# Reviewing a nanobody against a Terriglobales ABM domain

A tryptophan on a helix, close to hydrophobic residues from the neighbouring strands, marks the site on this ABM domain-containing protein from Terriglobales. The rest is largely helical surface, rich in glutamine and alanine. The binder is a nanobody (VHH) of 123 residues. All structures here are computed, and whether binding rises or falls is a prediction that no experiment has checked.

Target sequence: MFVLHVELKVKTGLQQALENTYREVFVPAISPQPGFQSANLLRPVEDGADYRLTLVFDNQSLQQAWVATDVHQQVWPQVESQCVGFSAIGYNTV

Starting nanobody: QVQLVESGGGLVQAGGSLRLSCAASGRTDSIELTGWFRQAPGKERESVAAIIFSDDLTHYADSVKGRFTISRDNSKNTVYLQMNSLKPEDTAVYYCAAISWSGGSRGLYLSYWGQGTQVTVSS

Structure prediction before any mutation:
Amino acid sequence: MFVLHVELKVKTGLQQALENTYREVFVPAISPQPGFQSANLLRPVEDGADYRLTLVFDNQSLQQAWVATDVHQQVWPQVESQCVGFSAIGYNTV
Amino acid sequence: QVQLVESGGGLVQAGGSLRLSCAASGRTDSIELTGWFRQAPGKERESVAAIIFSDDLTHYADSVKGRFTISRDNSKNTVYLQMNSLKPEDTAVYYCAAISWSGGSRGLYLSYWGQGTQVTVSS
């Protein structure tokens, strides 16, 4: 499987808004995508640490196809606008 | 970073063909996917086709399957969209866009967009 870890540097005061956007907008958009397996948004235990979005797809090609969809172009900006920055690293399961 | 420039647009009669080119420059070794998108007047931009560089797998919108072919020439850092059997509803500005790891958001974001090229299909 392909696993994407996304660190989200959330704008101060927008933590609850990010969590709502994830549940109400992002999850419904990604859930029916080909090869989608799971998503988790992780709230940090430590104040001031970054959130982490964990996405699992059957393979990297299907994750890249998701990024190119009209739906992704409609929903990702809503997540991004609540952040001061983000970064990502991809993994393959052994 | 990466720059993308589209070319090959123009006026063509229905049933005709055009080939669009998306020439990449800069950190072209960082590109992982190139896609074609289009926007007609008064409509939202929609995806048309994409090619994934790791395995050359291609994806197409249902409205263009069997008529359009995406391909690439790695030696020229260029991705093509061959458009056959064109219809008036294919009239739009066509954009290419790329996923690149050089932007720090690997696999998440179409980070680079071209300026667009107009395609007009007359009946």
């Amino acid at each position: 499987m392909f696993v994407l870890h996304v660190e989200l540097k959330v704008k101060t005061g927008l933590q609850q808004a990010l969590e709502n956007t994830y549940r109400e907008v992002f999850v419904p958009a990604i859930s029916p995508q080909p090869g989608f397996q799971s998503a988790n948004l992780l709230r940090p235990v430590e104040d001031g640490a970054d959130y982490r979005l964990t996405l699992v797809f059957d393979n990297q090609s299907l994750q890249q196809a998701w990024v190119a969809t009209d739906v992704h172009q409609q929903v990702w900006p809503q997540v991004e606008s609540q952040c001061v920055g983000f970064s990502a690293i991809g993994y393959n399961t052994v | 970073q990466v720059q993308l420039v589209e070319s090959g647009g123009g006026l063509v009669q229905a049933g005709g063909s055009l080939r669009l080119s998306c020439a990449a420059s800069g950190r072209t070794d960082s590109i992982e996917l190139t896609g074609w998108f289009r926007q007609a007047p008064g409509k939202e931009r929609e995806s048309v086709a994409a090619i994934i560089f790791s395995d050359d797998l291609t994806h197409y919108a249902d409205s263009v399957k069997g008529r359009f072919t995406i391909s690439r020439d790695n030696s020229k850092n260029t991705v093509y969209l061959q458009m056959n059997s064109l219809k008036p509803e294919d009239t739009a500005v066509y954009y290419c866009a790329a996923i690149s790891w050089s932007g720090g958001s690997r696999g998440l974001y179409l980070s680079y967009w071209g300026q667009g090229t107009q395609v007009t299909v007359s009946s």

Residues are numbered sequentially along each chain, not by antibody convention. Each step mutates the parent sequence, the best nanobody up to that point, and is compared with it.

At the outset, the binder's CDR1 and CDR2 lie against the target's helical S61, Q64, A65 and A68, while its framework reaches A68, D70, Q73 and Q74. In CDR3, L108 nestles among the target's tryptophan, W76, and the strand residues V6, F86 and A88.

## 1. L33→M

L33→M in CDR1 is predicted to improve binding. Leucine touches the target's Q64 and A68, whereas methionine keeps only A68. The binder also loses E44's hydrogen bond to target Q74 and S105's contact with target F86. A flexible, unbranched chain may fit the helix more comfortably, but the contacts do not explain the gain. M33 enters the parent sequence.

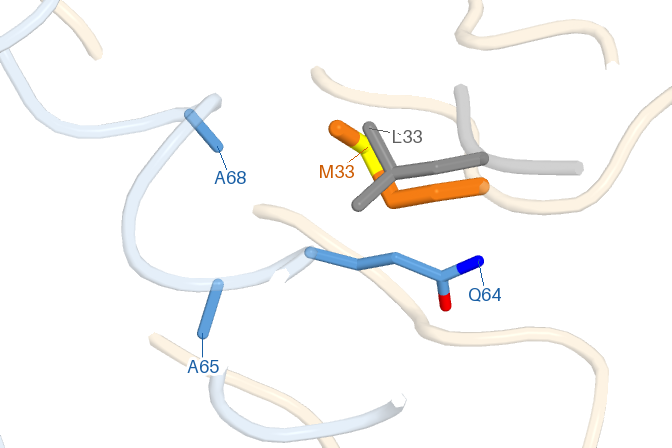
L33→M beside target Q64, A65 and A68, with the old side chain in gray, the new one in orange and target residues in blue. Only one of the repeated predictions is pictured each time, with dashes for its possible hydrogen bonds; the description keeps to bonds found in a majority of the models.

## 2. L110→F

With L110→F in CDR3, the modelled interaction gets weaker. Leucine only grazes the target's V67 and Q73, and the phenylalanine variant cannot be placed reliably. The ring may be hard to accommodate among these particular neighbours. Leucine stays.

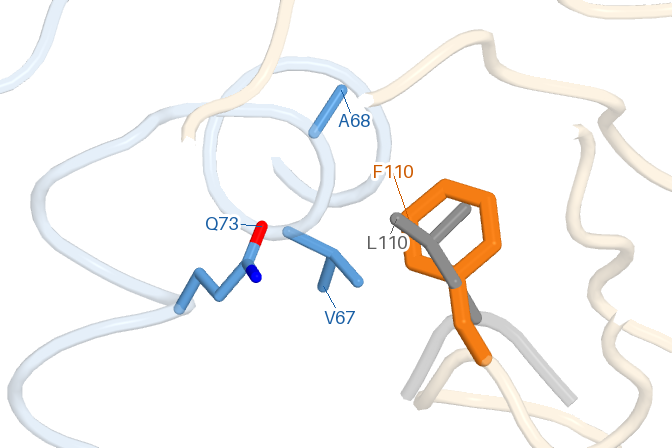
L110→F near target V67, A68 and Q73.

## 3. D55→P, L57→R and S105→A

Together, D55→P and L57→R in CDR2 and S105→A in CDR3 are predicted to impair binding severely. In the parent sequence, D55 hydrogen-bonds to the target's S61, L57 brushes that serine, and S105 has no lasting contact. Proline cannot make the aspartate's bond, a plausible cost, but the variant's placement is uncertain and the mutations cannot be judged separately. None is kept.

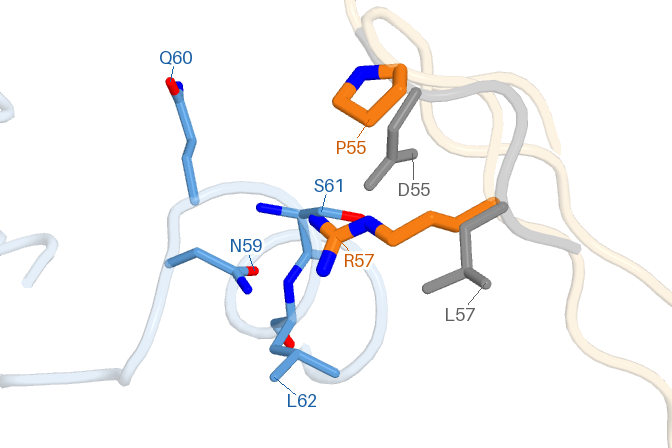
L57→R and D55→P near target N59, Q60, S61 and L62, with the variant overlaid on the parent's pose.

## 4. S105→R

The S105→R variant is predicted to bind worse. Arginine reaches from CDR3 to the target's F86, where serine makes no consistent contact. That touch may not repay the cost of confining a long, charged chain beside a hydrophobic patch. The parent sequence stands.

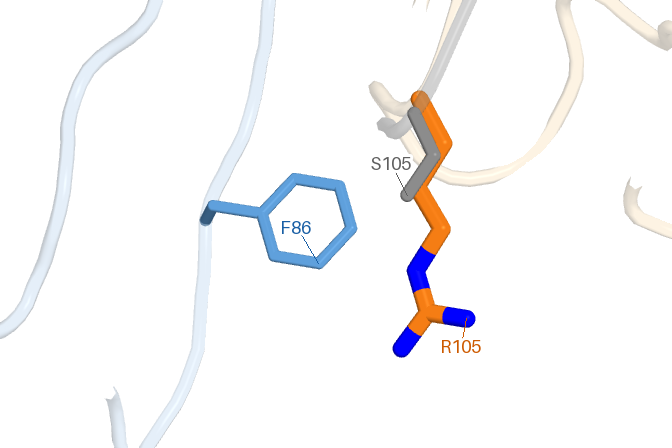
S105→R beside target F86.

## 5. I52→V

I52→V in CDR2 leaves predicted binding about the same. Valine preserves isoleucine's contacts with the target's S61 and Q64, and the binder's L57 settles against S61. The extra carbon of isoleucine seems dispensable, but without a gain I52 remains.

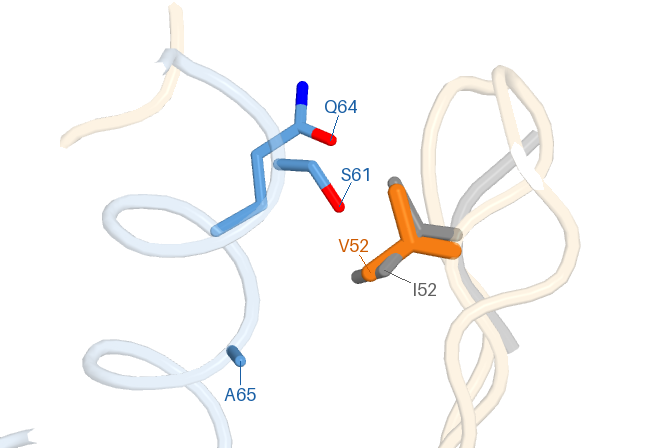
I52→V facing target S61, Q64 and A65.

## 6. H59→D and G107→Q

Pairing H59→D in CDR2 with G107→Q in CDR3 makes the modelled interaction much weaker. H59 rests on the target's A65, and the backbone of G107 hydrogen-bonds to the target's Q63. The variant yields no dependable arrangement. Aspartate may be a poor partner for alanine's methyl group, or glutamine may crowd a close backbone approach. Both are dropped.

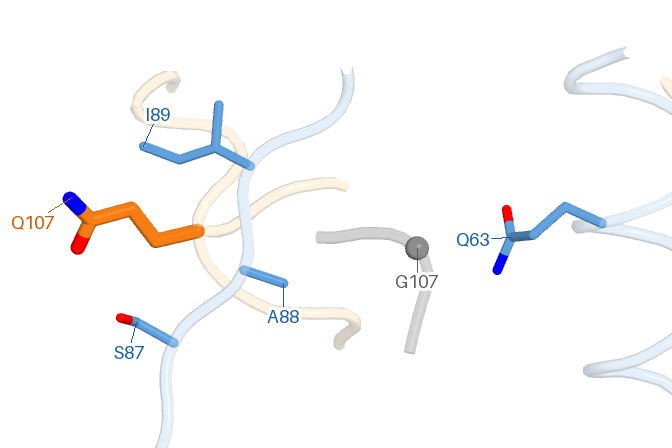
G107→Q near target Q63, S87, A88 and I89, with the variant superimposed on the parent's pose.

## 7. G104→Y

G104→Y in CDR3 is predicted to impair binding. Glycine forms a main-chain hydrogen bond with the backbone of the target's A88, on a strand. A bulky ring could obstruct that approach, although the variant's position is too uncertain to tell. G104 is retained.

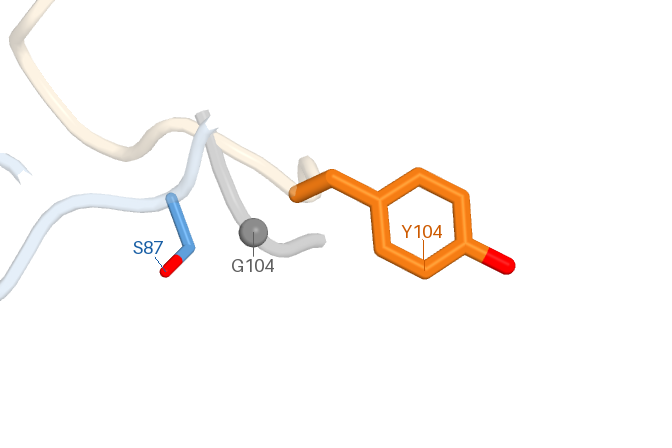
G104→Y beside target S87.

## 8. L57→E and L108→I

The nanobody carrying L57→E in CDR2 and L108→I in CDR3 is predicted to bind better. Position 57 gives up its faint contact with the target's S61. At 108, isoleucine keeps the target's V6, W76 and F86, along with the backbone hydrogen bond to H72, and trades A88 for L4.

Branching nearer the backbone may suit this hydrophobic pocket, while glutamate may suit an exposed position better than leucine. Neither is tested alone here, and both join the parent sequence.

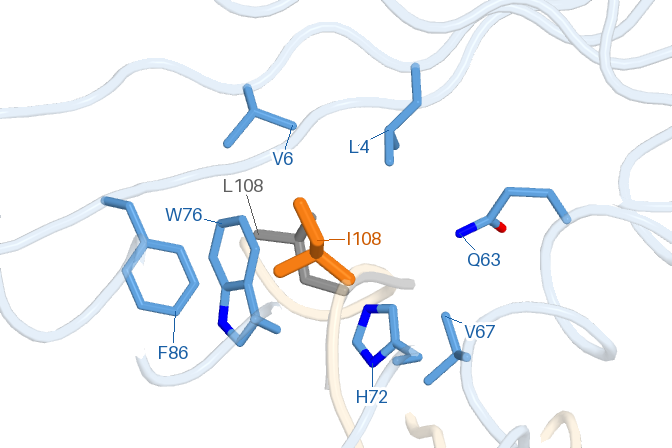
L108→I among target L4, V6, Q63, V67, H72, W76 and F86.

## 9. I108→M

Predicted binding gets weaker with I108→M. Methionine retains isoleucine's contacts with the target's L4, V6, W76, F86 and H72, and adds A88, so lost contacts are not the explanation. The pocket may prefer a compact, branched shape that sacrifices less freedom on binding. Isoleucine stays.

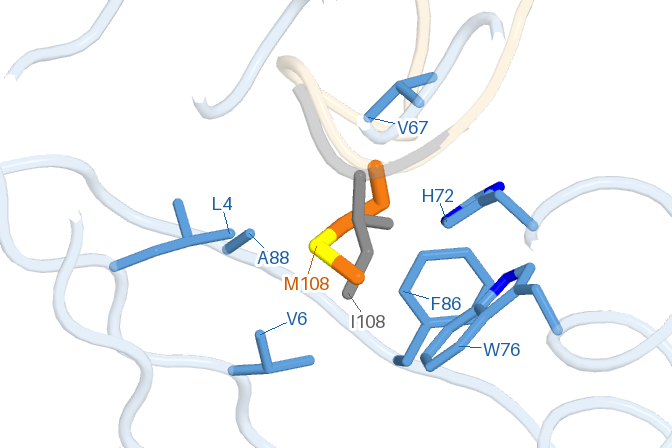
I108→M surrounded by target L4, V6, V67, H72, W76, F86 and A88.

## 10. A50→G

A50→G in CDR2 is predicted to impair binding sharply. Alanine makes only glancing contact with the target's A68, and the glycine variant has no reliable placement. So faint a contact hardly explains the loss; perhaps the methyl group supports the nanobody's own binding face. A50 is kept.

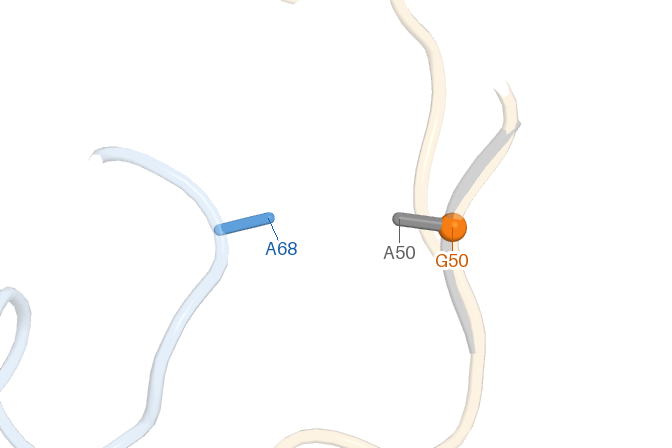
A50→G opposite target A68, with the variant laid over the parent's pose.

## 11. Y109→A

The modelled interaction gets stronger with Y109→A in CDR3. Tyrosine lies against the target's W76 and F86, while alanine touches only W76. Elsewhere, the binder's E32 gains a hydrogen bond to target Q60, and its L110 now rests on target V67. Removing the ring may let the nanobody seat more closely against the helix. A109 is carried forward.

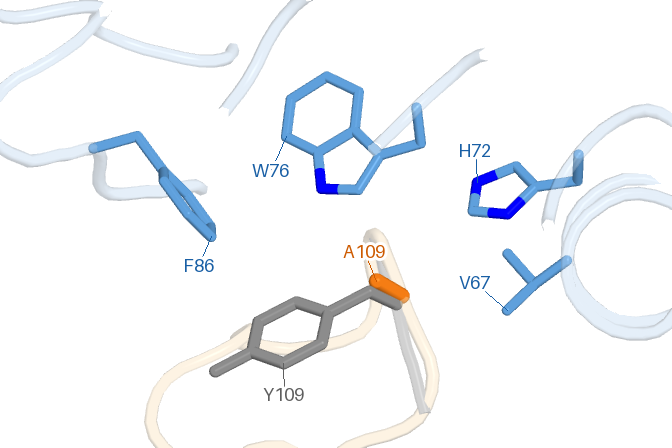
Y109→A near target V67, H72, W76 and F86.

## 12. D55→E

D55→E in CDR2 is predicted to bind worse. The hydrogen bond to the target's S61 fades to a marginal touch, and the binder's A109 loses target W76. Since the charge is unchanged, the added methylene probably puts the carboxylate out of position. Aspartate remains.

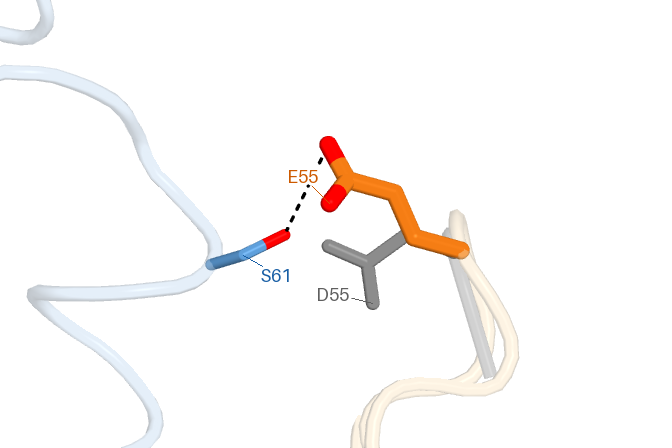
D55→E beside target S61.

## 13. S54→I, I99→F and S105→A

Combining S54→I in CDR2 with I99→F and S105→A in CDR3 greatly weakens the modelled interaction. The serines contribute little direct contact: S54 has nothing persistent, and S105 skims the target's F86. I99, however, sits against the target's Q64 and V67, where a ring might be too large. The variant's placement is uncertain and no single cause is isolated. All are discarded.

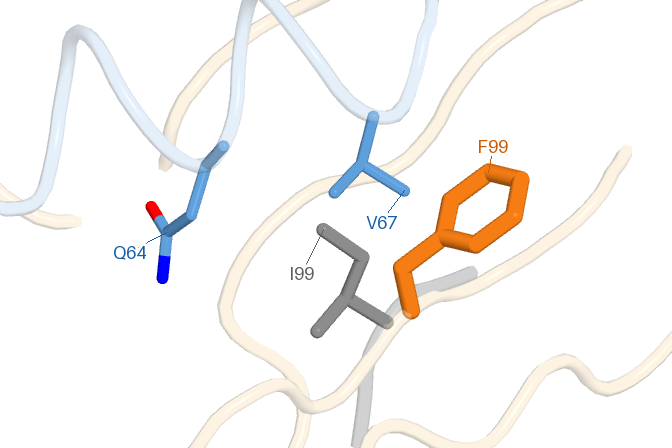
I99→F near target Q64 and V67, with the variant overlaid on the parent's pose.

## 14. D55→G, I99→V and S105→V

The variant with D55→G, I99→V and S105→V is predicted to bind far worse. Glycine forfeits the hydrogen bond to the target's S61. V99 keeps target V67 but loses Q64, and V105, like serine, only brushes target F86. The binder's I52 gains target A65 and its W101 gains target F2, while its L110 leaves V67.

The missing hydrogen bond echoes step 12, though the other mutations may contribute. The parent sequence is unchanged.

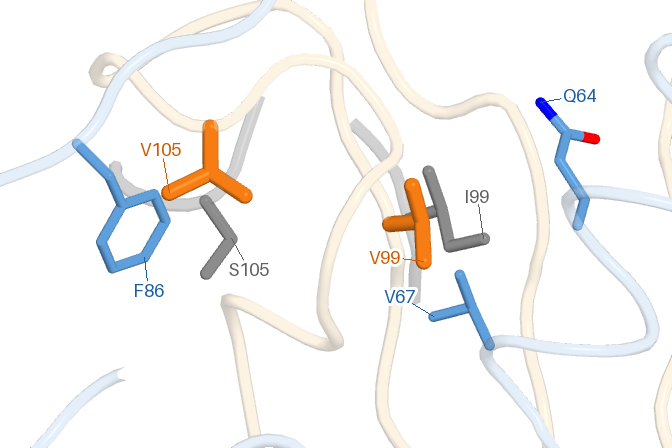
I99→V and S105→V with target Q64, V67 and F86.

## 15. E57→L, W101→S and L110→F

E57→L in CDR2, with W101→S and L110→F in CDR3, is predicted to impair binding heavily. Position 57 still grazes the target's S61, and neither residue at 101 holds a target contact. F110 adds target A68 to V67. The binder's M33 gains target Q64 and its I108 gains target A88, but the E32 bond to Q60 disappears, as do F37's contact with A68 and I99's with Q64.

W101 may help shape CDR3, or the exposed leucine may be costly; the contacts cannot decide. Nothing is carried forward.

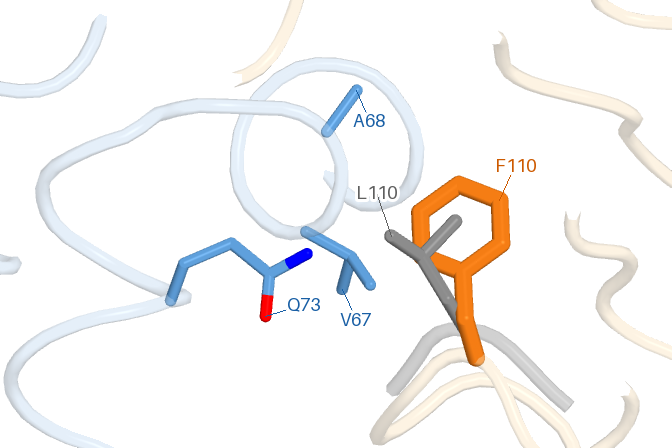
L110→F facing target V67, A68 and Q73.

## 16. I99→L, G104→P and L110→F

The CDR3 mutations I99→L, G104→P and L110→F are together predicted to improve binding. L99 keeps the target's V67 and releases Q64, while F110 spans V67 and A68. The binder's M33 gains target Q64 and V67, and its I52 gains target A65. Its F37 loses target A68, and its A109 loses W76.

By now G104 merely skims the target's F86, as does P104, which may stiffen the loop without tyrosine's bulk. Phenylalanine at 110 accompanies predicted losses in steps 2 and 15, so its value may depend on neighbours such as L99. No mutation earns the credit alone, and all three enter the parent sequence.

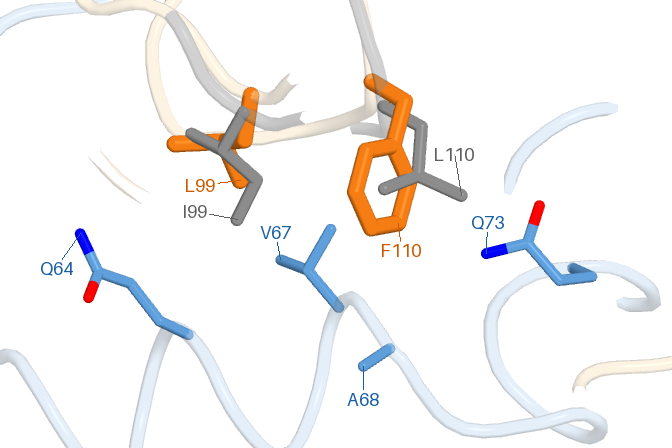
L110→F and I99→L against target Q64, V67, A68 and Q73.

## 17. D55→S

With D55→S in CDR2, the modelled interaction gets weaker. Serine can form hydrogen bonds, yet here it makes only fleeting contact with the target's S61. It probably lacks aspartate's reach, and it also lacks the charge. D55 stays.

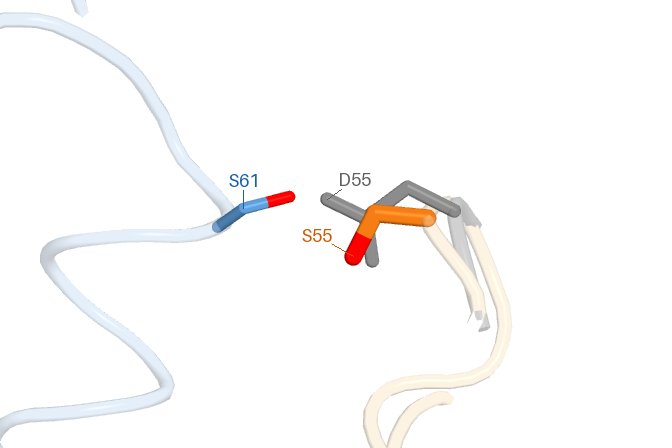
D55→S beside target S61.

## The resulting design

The best design comes from step 16 and carries L33→M, L57→E, I99→L, G104→P, L108→I, Y109→A and L110→F. It is predicted to bind far better than the starting nanobody, and its interface is modelled with confidence.

Final nanobody: QVQLVESGGGLVQAGGSLRLSCAASGRTDSIEMTGWFRQAPGKERESVAAIIFSDDETHYADSVKGRFTISRDNSKNTVYLQMNSLKPEDTAVYYCAALSWSGPSRGIAFSYWGQGTQVTVSS

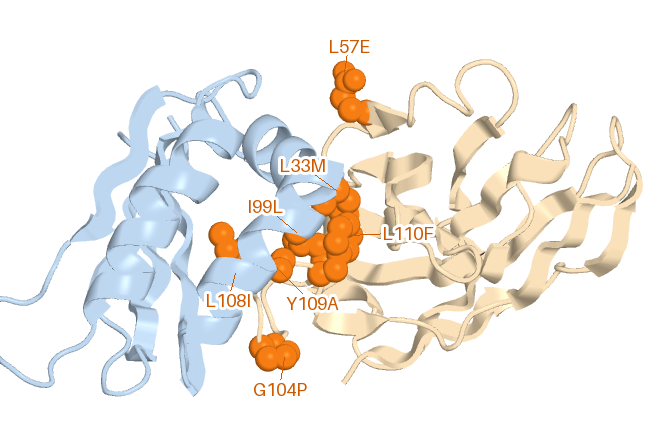
The whole final complex, with the target in pale blue, the binder in pale orange and side chains that differ from the start as orange spheres.

## What this target wants

For the target's pocket of L4, V6, W76 and F86, the predictions favor a branched aliphatic residue at binder position 108, with isoleucine ahead of methionine, and alanine over tyrosine at 109. Backbone hydrogen bonds from binder G107 and I108 to target Q63 and H72 accompany this packing.

Along the target's Q64, A65, V67 and A68, they favor hydrophobic cover from binder M33, isoleucine or valine at 52, and L99 with F110, a pair supported only in combination with P104. At the polar edge they favor binder D55 against target S61, since every replacement accompanies weaker predicted binding. The binder's E32 bonds to target Q60 and Q64, and its framework S47 to A68 and D70. Nearby, binder E46 lies close to the like-charged D70, a possible repulsion left untested.

The predictions argue against glycine at 50, tyrosine at 104, arginine at 105 and phenylalanine at 110 introduced alone. Mutations at 54, 59, 101 and 107 appear only in unfavorable combinations, so their individual effects remain open. Fit seems to matter more than reach: the added contacts of R105 and M108 both come with weaker predicted binding.